Researcher: The target is a PilZ domain-containing protein from Myxococcia.

Target sequence: MPIRKEKWTLLQVPVTLEASRATHRLASIFVSPGGVFVPGSLVLEAGQPVVVRFAVDGRAIVAHTEVRRALSLDEAAARGVDPSTAGVELRLVRMEGDGSQVLAEHIRKVIMESGGPDG

Starting nanobody, numbered sequentially along the chain: QVQLVESVGGLVQPGDSLRLSCAASGPTLRNYAFAWFRQVPGKEREFVSHIIGEDFEGYADSVEGRFTISRDSAKRTVYLQMNTLAPEDTAAYYCAAKNVSIFDFDTFFRSSSWGQGTLVTVSS

Structure prediction before any mutation:
């Protein structure tokens, strides 16, 4: 299995990924307590450090991560796995300040608002 | 749950363009991902393209550079712009939708809502 078995929460906010050779700007990411997932074809190498910046409820989050896994759409198709699993998984190394608490509160709020899926 | 209705497909010539649309009804679509699949009779359904949120578009190799997926949230519609059509693109095209507010990687798009399909024929 190329992707970790955990549930991800969609976060639709401006996000900056600062990798060693490039900065990538996104309008959304997926987050979990242990990491960040970016769907698509972003090219990053396993083990590469990435700083992820975004805001939640007006609170700045700076997450220091490293690339755990990258899977292209072609690789997903060749393996017969769900194409939505294609992307880059970033493992959380540390959060600046109280970022972990801020993010955990947001994730809990999204889960409570979902109340189980609406449909 | 979401109900999906694809536009009428068509018969076109090689090199032509065609735009498919998929109208979505039901609950809010804010946290939905959409995809297009296609199927040639006697073959397995094939992934064509998806759009997750506002940013994350993906394409099968066979269509990348020729097809573009987009969404218009105000019209609750997902589009597939198909340019430079070839006979190999002849298929029934299906749109699919999946709620991704809490995304679970152990599911496949086939557990999502599906349209009825629309036929696109590119003459040879």
């Amino acid at each position: 299995m190329p992707i970790r078995k955990e549930k991800w929460t969609l976060l639709q906010v401006p996000v900056t990924l600062e990798a060693s050779r490039a900065t990538h700007r996104l309008a959304s990411i997926f987050v979990s307590p242990g990491g960040v997932f970016v769907p698509g074809s972003l090219v990053l190498e396993a083990g590469q450090p990435v700083v992820v910046r975004f805001a939640v409820d007006g609170r700045a989050i700076v997450a220091h991560t490293e690339v755990r896994r990258a899977l292209s759409l072609d690789e997903a198709a060749a393996r017969g796995v769900d194409p939505s699993t294609a992307g880059v998984e970033l493992r959380l190394v540390r959060m600046e300040g109280d970022g972990s608490q801020v993010l955990a509160e947001h994730i809990r709020k999204v889960i409570m608002e979902s109340g189980g899926p609406d449909g | 749950q979401v109900q999906l209705v694809e536009s009428v497909g068509g018969l076109v010539q090689p090199g032509d363009s065609l735009r498919l649309s998929c109208a979505a009804s039901g609950p809010t679509l804010r946290n939905y991902a959409f995809a297009w699949f296609r199927q040639v009779p006697g073959k397995e359904r094939e992934f064509v393209s998806h759009i997750i949120g506002e940013d994350f578009e993906g394409y099968a190799d066979s269509v990348e550079g020729r097809f573009t997926i987009s969404r218009d949230s105000a019209k609750r519609t997902v589009y597939l712009q198909m340019n430079t059509l070839a006979p190999e693109d002849t298929a029934a095209y299906y749109c699919a939708a999946k709620n991704v507010s809490i995304f679970d990687f152990d599911t496949f798009f086939r557990s999502s809502s599906w349209g009825q399909g629309t036929l696109v024929t590119v003459s040879s």

Modeller: Every structure and binding effect discussed here is a computed prediction, and nothing is measured.

Researcher: What does R30S do in the binder's CDR1?

Modeller: Predicted binding is essentially unchanged, so the starting design remains the incumbent, our best so far. The nanobody has no reliable placement on the target with either the long, charged arginine or the small serine, leaving no contacts to interpret.

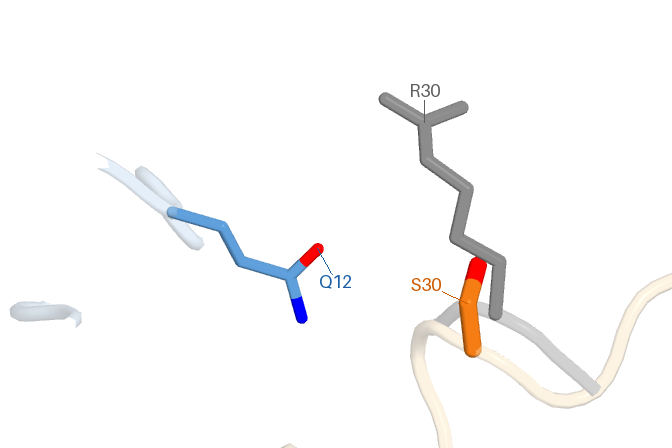
R30S beside target Gln12, with the old side chain in gray, the new one in orange and target residues in blue. Here and below, any dashes link polar atoms that lie close in one sampled model; the description keeps to bonds found in a majority of the models.

Researcher: And F105I, in CDR3?

Modeller: It is predicted to bind about as tightly as the incumbent and is not kept. A definite pose does emerge, with the branched, hydrophobic Ile105 lying against target Phe37, Ser84 and Thr85 and forming a backbone hydrogen bond to Ser84. Those contacts bring no clear advantage.

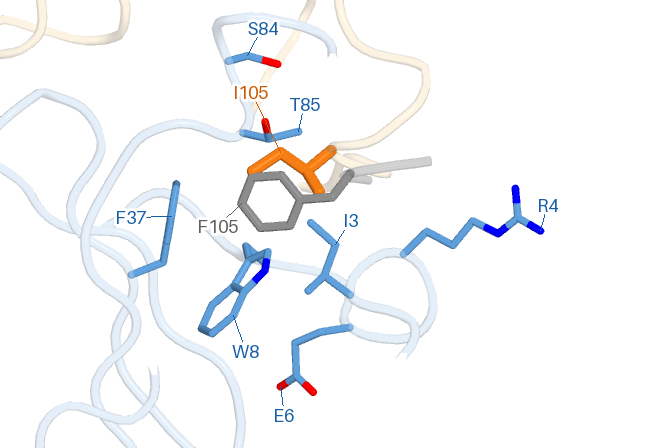
F105I with target residues including Trp8, Phe37, Ser84 and Thr85.

Researcher: What about F108R, in the same loop?

Modeller: The prediction shows no real change, and the incumbent stays. Exchanging an aromatic ring for a positive charge leaves the pose unresolved, so it says little about what this position needs.

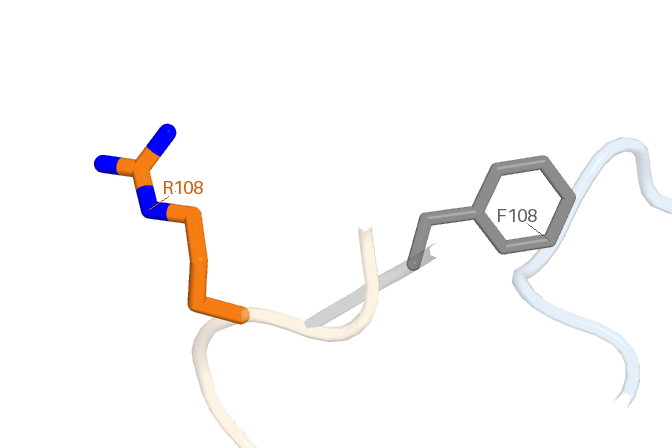
F108R, with the old binder laid onto the new pose and no target residue near enough to draw.

Researcher: How does F103M fare, also in CDR3?

Modeller: This design is predicted to bind more tightly and becomes the incumbent. The binder now has a well-defined pose, in which Met103 forms a main-chain hydrogen bond with the backbone of target Trp8 and rests against target Phe30. Flexible methionine may fit that aromatic surface better than a rigid ring, allowing the backbones to meet.

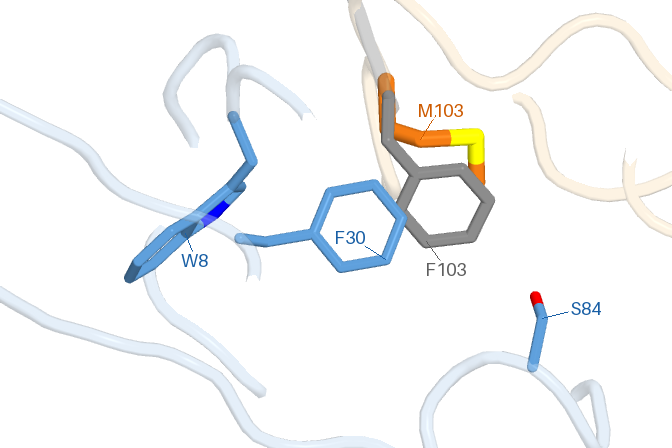
F103M with target Trp8, Phe30 and Ser84.

Researcher: What happens with F56M in CDR2?

Modeller: Predicted binding holds level, so Phe56 stays. Its ring lies against target Pro39. Methionine keeps that contact and adds one with target Ser28, but binder Asp55 loses its hydrogen bond to that serine. The gain and loss may cancel.

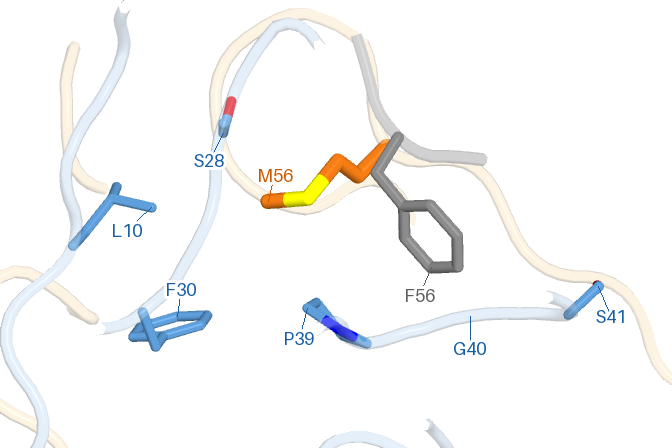
F56M with target residues including Ser28, Phe30 and Pro39.

Researcher: D104N removes a negative charge from CDR3. Does that matter?

Modeller: It makes little difference to predicted binding and is not carried forward. Aspartate and asparagine both only graze target Glu6 and Lys7, which suggests the charge contributes little at this stage. Binder Arg30 gains some packing against target Gln12, without evident benefit.

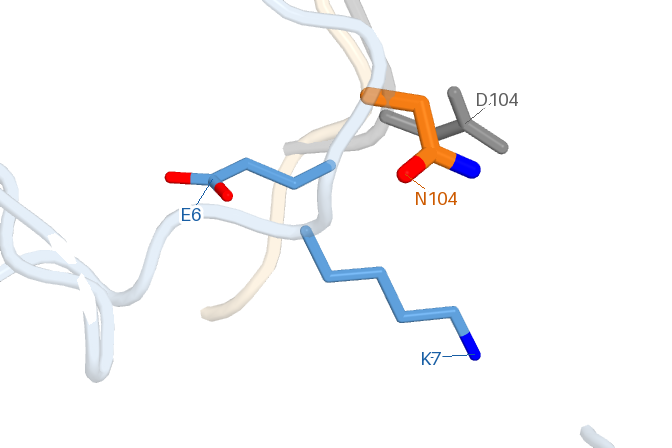
D104N with target Glu6 and Lys7.

Researcher: What comes of R30S+F105L+F108N+F109L?

Modeller: The combination is predicted to bind much more weakly and is discarded. In the incumbent, binder Arg30 has a backbone hydrogen bond to target Gln12. Binder Phe105 sits against target Ile3, Trp8, Phe37, Ser84 and Thr85, binder Phe108 against target Asp82 and Ser84, and binder Phe109 against target Asp82 and Pro83. The variant has no dependable pose. Losing so much aromatic surface at once could be responsible, but no single mutation can be blamed.

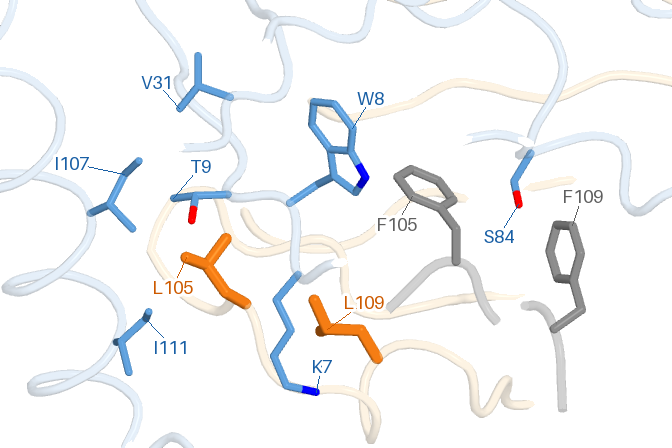
F105L+F109L, from the variant laid onto the earlier pose, with target residues including Trp8, Ser84 and Ile111.

Researcher: And D106Y in CDR3?

Modeller: Weaker binding is predicted, so Asp106 is retained. It lies against target Lys5, a favorable neighbor for an acidic side chain. With the bulky, neutral tyrosine the pose becomes uncertain, and either size or lost charge could be the reason.

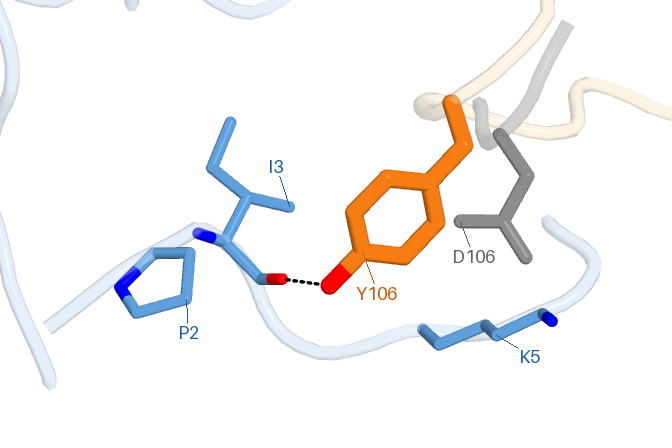
D106Y with target Pro2, Ile3 and Lys5.

Researcher: What does Y59W do in CDR2?

Modeller: It is predicted to bind more weakly, and the incumbent stands. Binder Tyr59 only brushes target Leu73, yet with the larger tryptophan the complex has no reliable arrangement. So slight a contact does not explain the result.

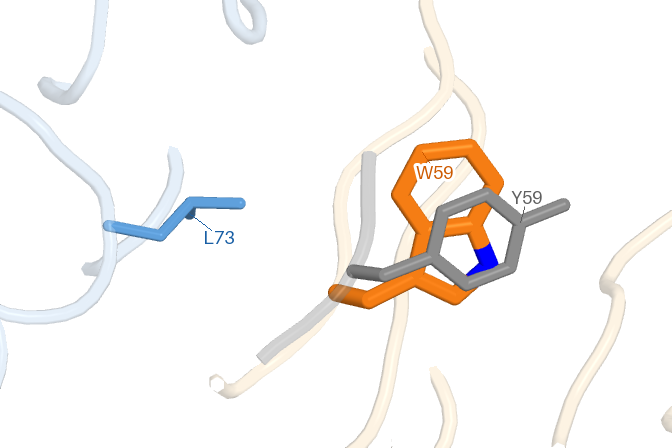
Y59W with target Leu73.

Researcher: What about I52K, also in CDR2?

Modeller: This one is predicted to bind far more weakly and is dropped. Binder Ile52 nestles against target Phe30 and Pro39, both nonpolar, whereas the lysine variant has no settled pose. Burying a charge there would probably cost favorable interactions with water without supplying a partner in return.

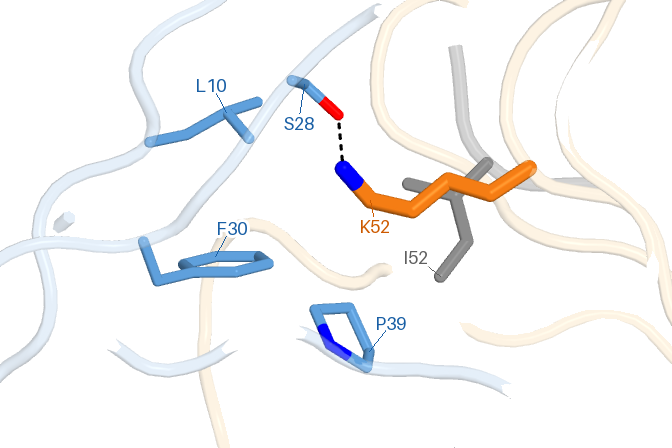
I52K with target Leu10, Ser28, Phe30 and Pro39.

Researcher: How does I52V+Y59F+M103I+F108M compare?

Modeller: Much weaker binding is predicted, so none of these is kept. The pose becomes unreliable, putting in doubt binder Ile52's contacts with target Phe30 and Pro39, and binder Met103's with target Trp8 and Phe30. The same goes for binder Tyr59 near target Leu73, and binder Phe108 on target Asp82 and Ser84. All the replacements are hydrophobic, which suggests shape matters too, though their individual effects cannot be separated.

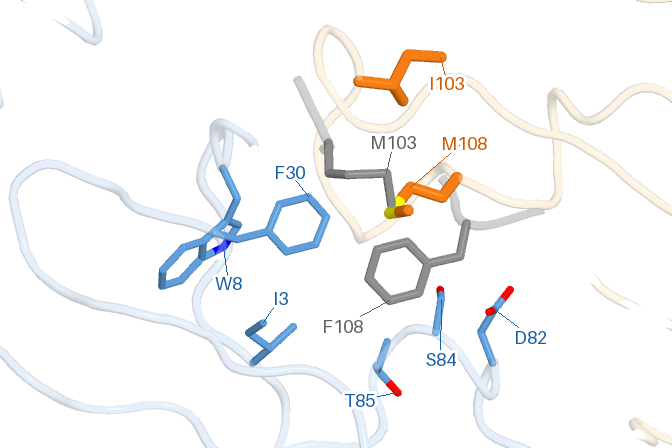
M103I+F108M, from the variant laid onto the earlier pose, with target residues including Trp8, Phe30, Asp82 and Ser84.

Researcher: What is the effect of S112Y, late in CDR3?

Modeller: The design is predicted to bind more tightly and takes over as incumbent. The short serine has no consistent target contact, while tyrosine reaches target Asp82, both packing against it and hydrogen bonding to it. Binder Lys98 gains a salt bridge to that aspartate and a hydrogen bond to target Ser84, and binder Met103 now touches target Phe37. These gains apparently outweigh losing binder Asn31's hydrogen bond to target Gln12 and binder Asp61's contact with target Asp74.

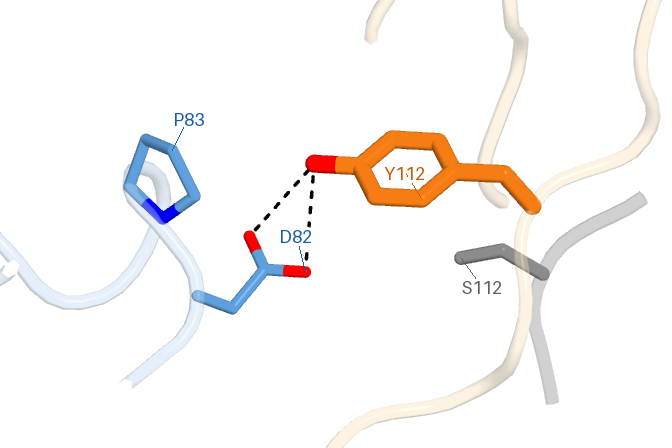
S112Y with target Asp82 and Pro83.

Researcher: And G26S in CDR1?

Modeller: Tighter binding is predicted, making this the new incumbent. Neither glycine nor serine contacts the target consistently in this comparison, so local contacts do not explain it. Elsewhere, the binder's framework Phe37 and CDR3 Phe109 gain packing against target Pro83. Serine restricts a backbone more than glycine does, so an indirect effect through loop shape is possible.

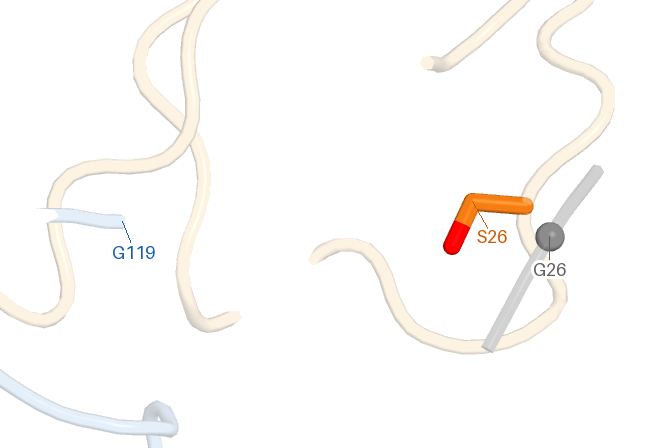
G26S with target Gly119.

Researcher: What about S101K+F105L+T107E+F108N, all in CDR3?

Modeller: Together they are predicted to bind more tightly, and all pass into the incumbent. Binder Lys101 preserves the serine's backbone pairing with target Leu10. Binder Leu105 still lies against target Trp8 and Phe37, giving up target Thr85 but adding a backbone hydrogen bond to target Arg4.

Where binder Thr107 only skims target Asp82, Glu107 pairs with its backbone and rests on target Val81. Binder position 108 gives up Val81, with asparagine just grazing Asp82. The binder's framework Phe47 gains contact with target Ala77, while its Arg30 loses the backbone hydrogen bond to target Gln12.

The loop may be seated better, but no mutation earns the credit alone. F105L+F108N also belongs to an earlier combination predicted to bind much more weakly, so context appears to matter.

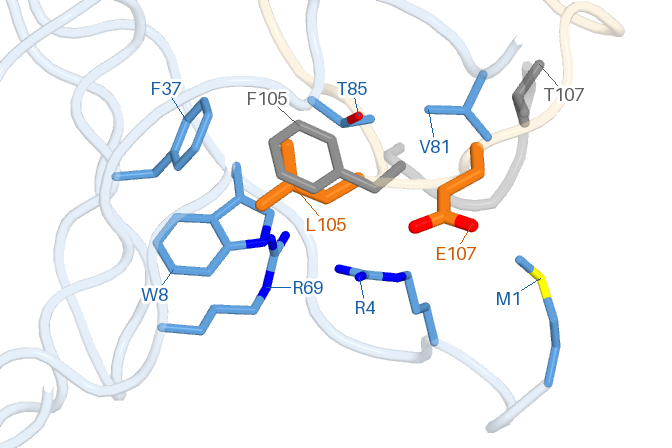
F105L+T107E with target residues including Arg4, Trp8, Phe37 and Val81.

Researcher: What does E107H do?

Modeller: It is predicted to bind about equally well, so Glu107 stays. Histidine retains the packing on target Val81 and the backbone pairing with target Asp82. It adds a hydrogen bond to target Thr85, and binder Arg30 recovers its backbone bond to target Gln12, with no net benefit. The shared contacts probably matter more than the charge here.

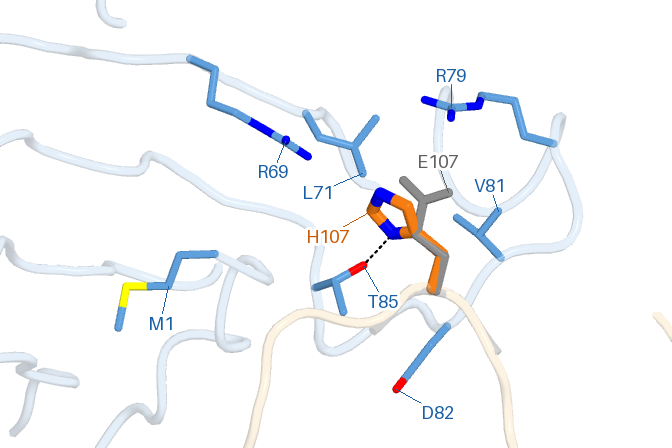
E107H with target residues including Val81, Asp82 and Thr85.

Researcher: And N108Y?

Modeller: That design is predicted to bind far more weakly, so Asn108 is kept. Asparagine hardly contacts target Asp82, whereas tyrosine settles onto target Val81. However, binder Glu107 loses both Val81 and its backbone pairing with Asp82, and binder Phe47 loses target Ala77. The ring seems to displace its neighbor. Earlier incumbents accommodate phenylalanine here, so the problem may be specific to this loop arrangement or to tyrosine.

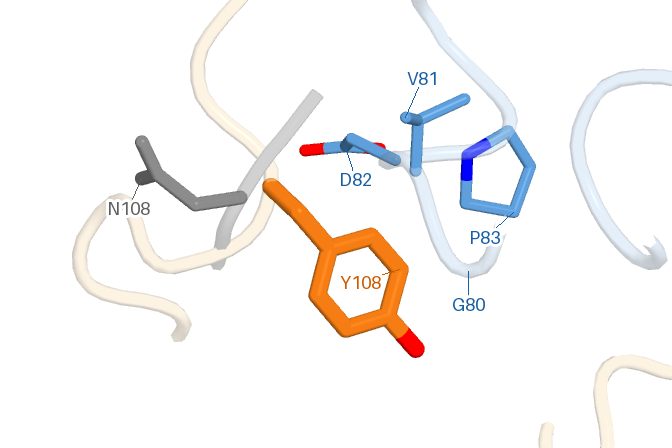
N108Y with target Gly80, Val81, Asp82 and Pro83.

Researcher: Which design is best overall?

Modeller: The one carrying G26S+S101K+F103M+F105L+T107E+F108N+S112Y. It is predicted to bind much more tightly than the start, with a confidently modelled interface.

Final sequence: QVQLVESVGGLVQPGDSLRLSCAASSPTLRNYAFAWFRQVPGKEREFVSHIIGEDFEGYADSVEGRFTISRDSAKRTVYLQMNTLAPEDTAAYYCAAKNVKIMDLDENFRSYSWGQGTLVTVSS

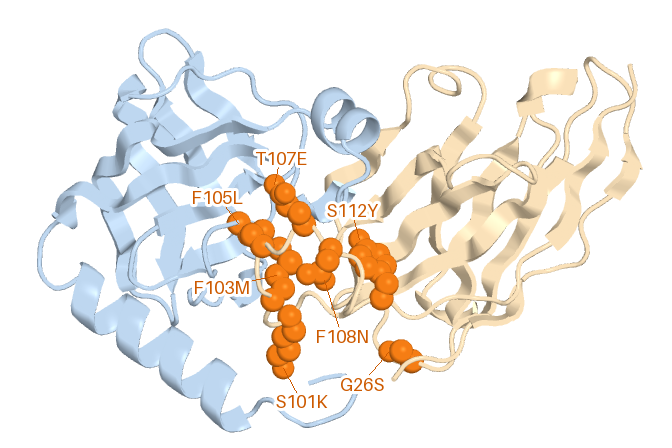
The whole final complex, with the target in pale blue, the binder in pale orange and side chains that differ from the start as orange spheres.

Researcher: What does this target want from a binder?

Modeller: The predictions favor a CDR3 that pairs with the target's backbone, through binder Lys101 with target Leu10, binder Met103 with target Trp8, and binder Glu107 with target Asp82. They also favor well-fitted nonpolar side chains over target Trp8, Phe30, Phe37 and Pro39, supplied by binder Ile52, Phe56, Met103 and Leu105. Methionine at binder position 103 has direct support, while positions 56 and 107 allow some variation.

Around target Asp82, the favored partners are a positive charge at binder position 98 and a tyrosine at 112, with binder Phe37, Phe47 and Phe109 covering target Pro83. Binder Ser26 is also favored, and in the final model it joins binder Tyr32 in hydrogen bonding to target Asp118.

The predictions argue against lysine at binder position 52, tryptophan at 59, tyrosine at 106, and tyrosine at 108 in the final loop. They favor a new contact when it leaves the surrounding packing and backbone pairing intact.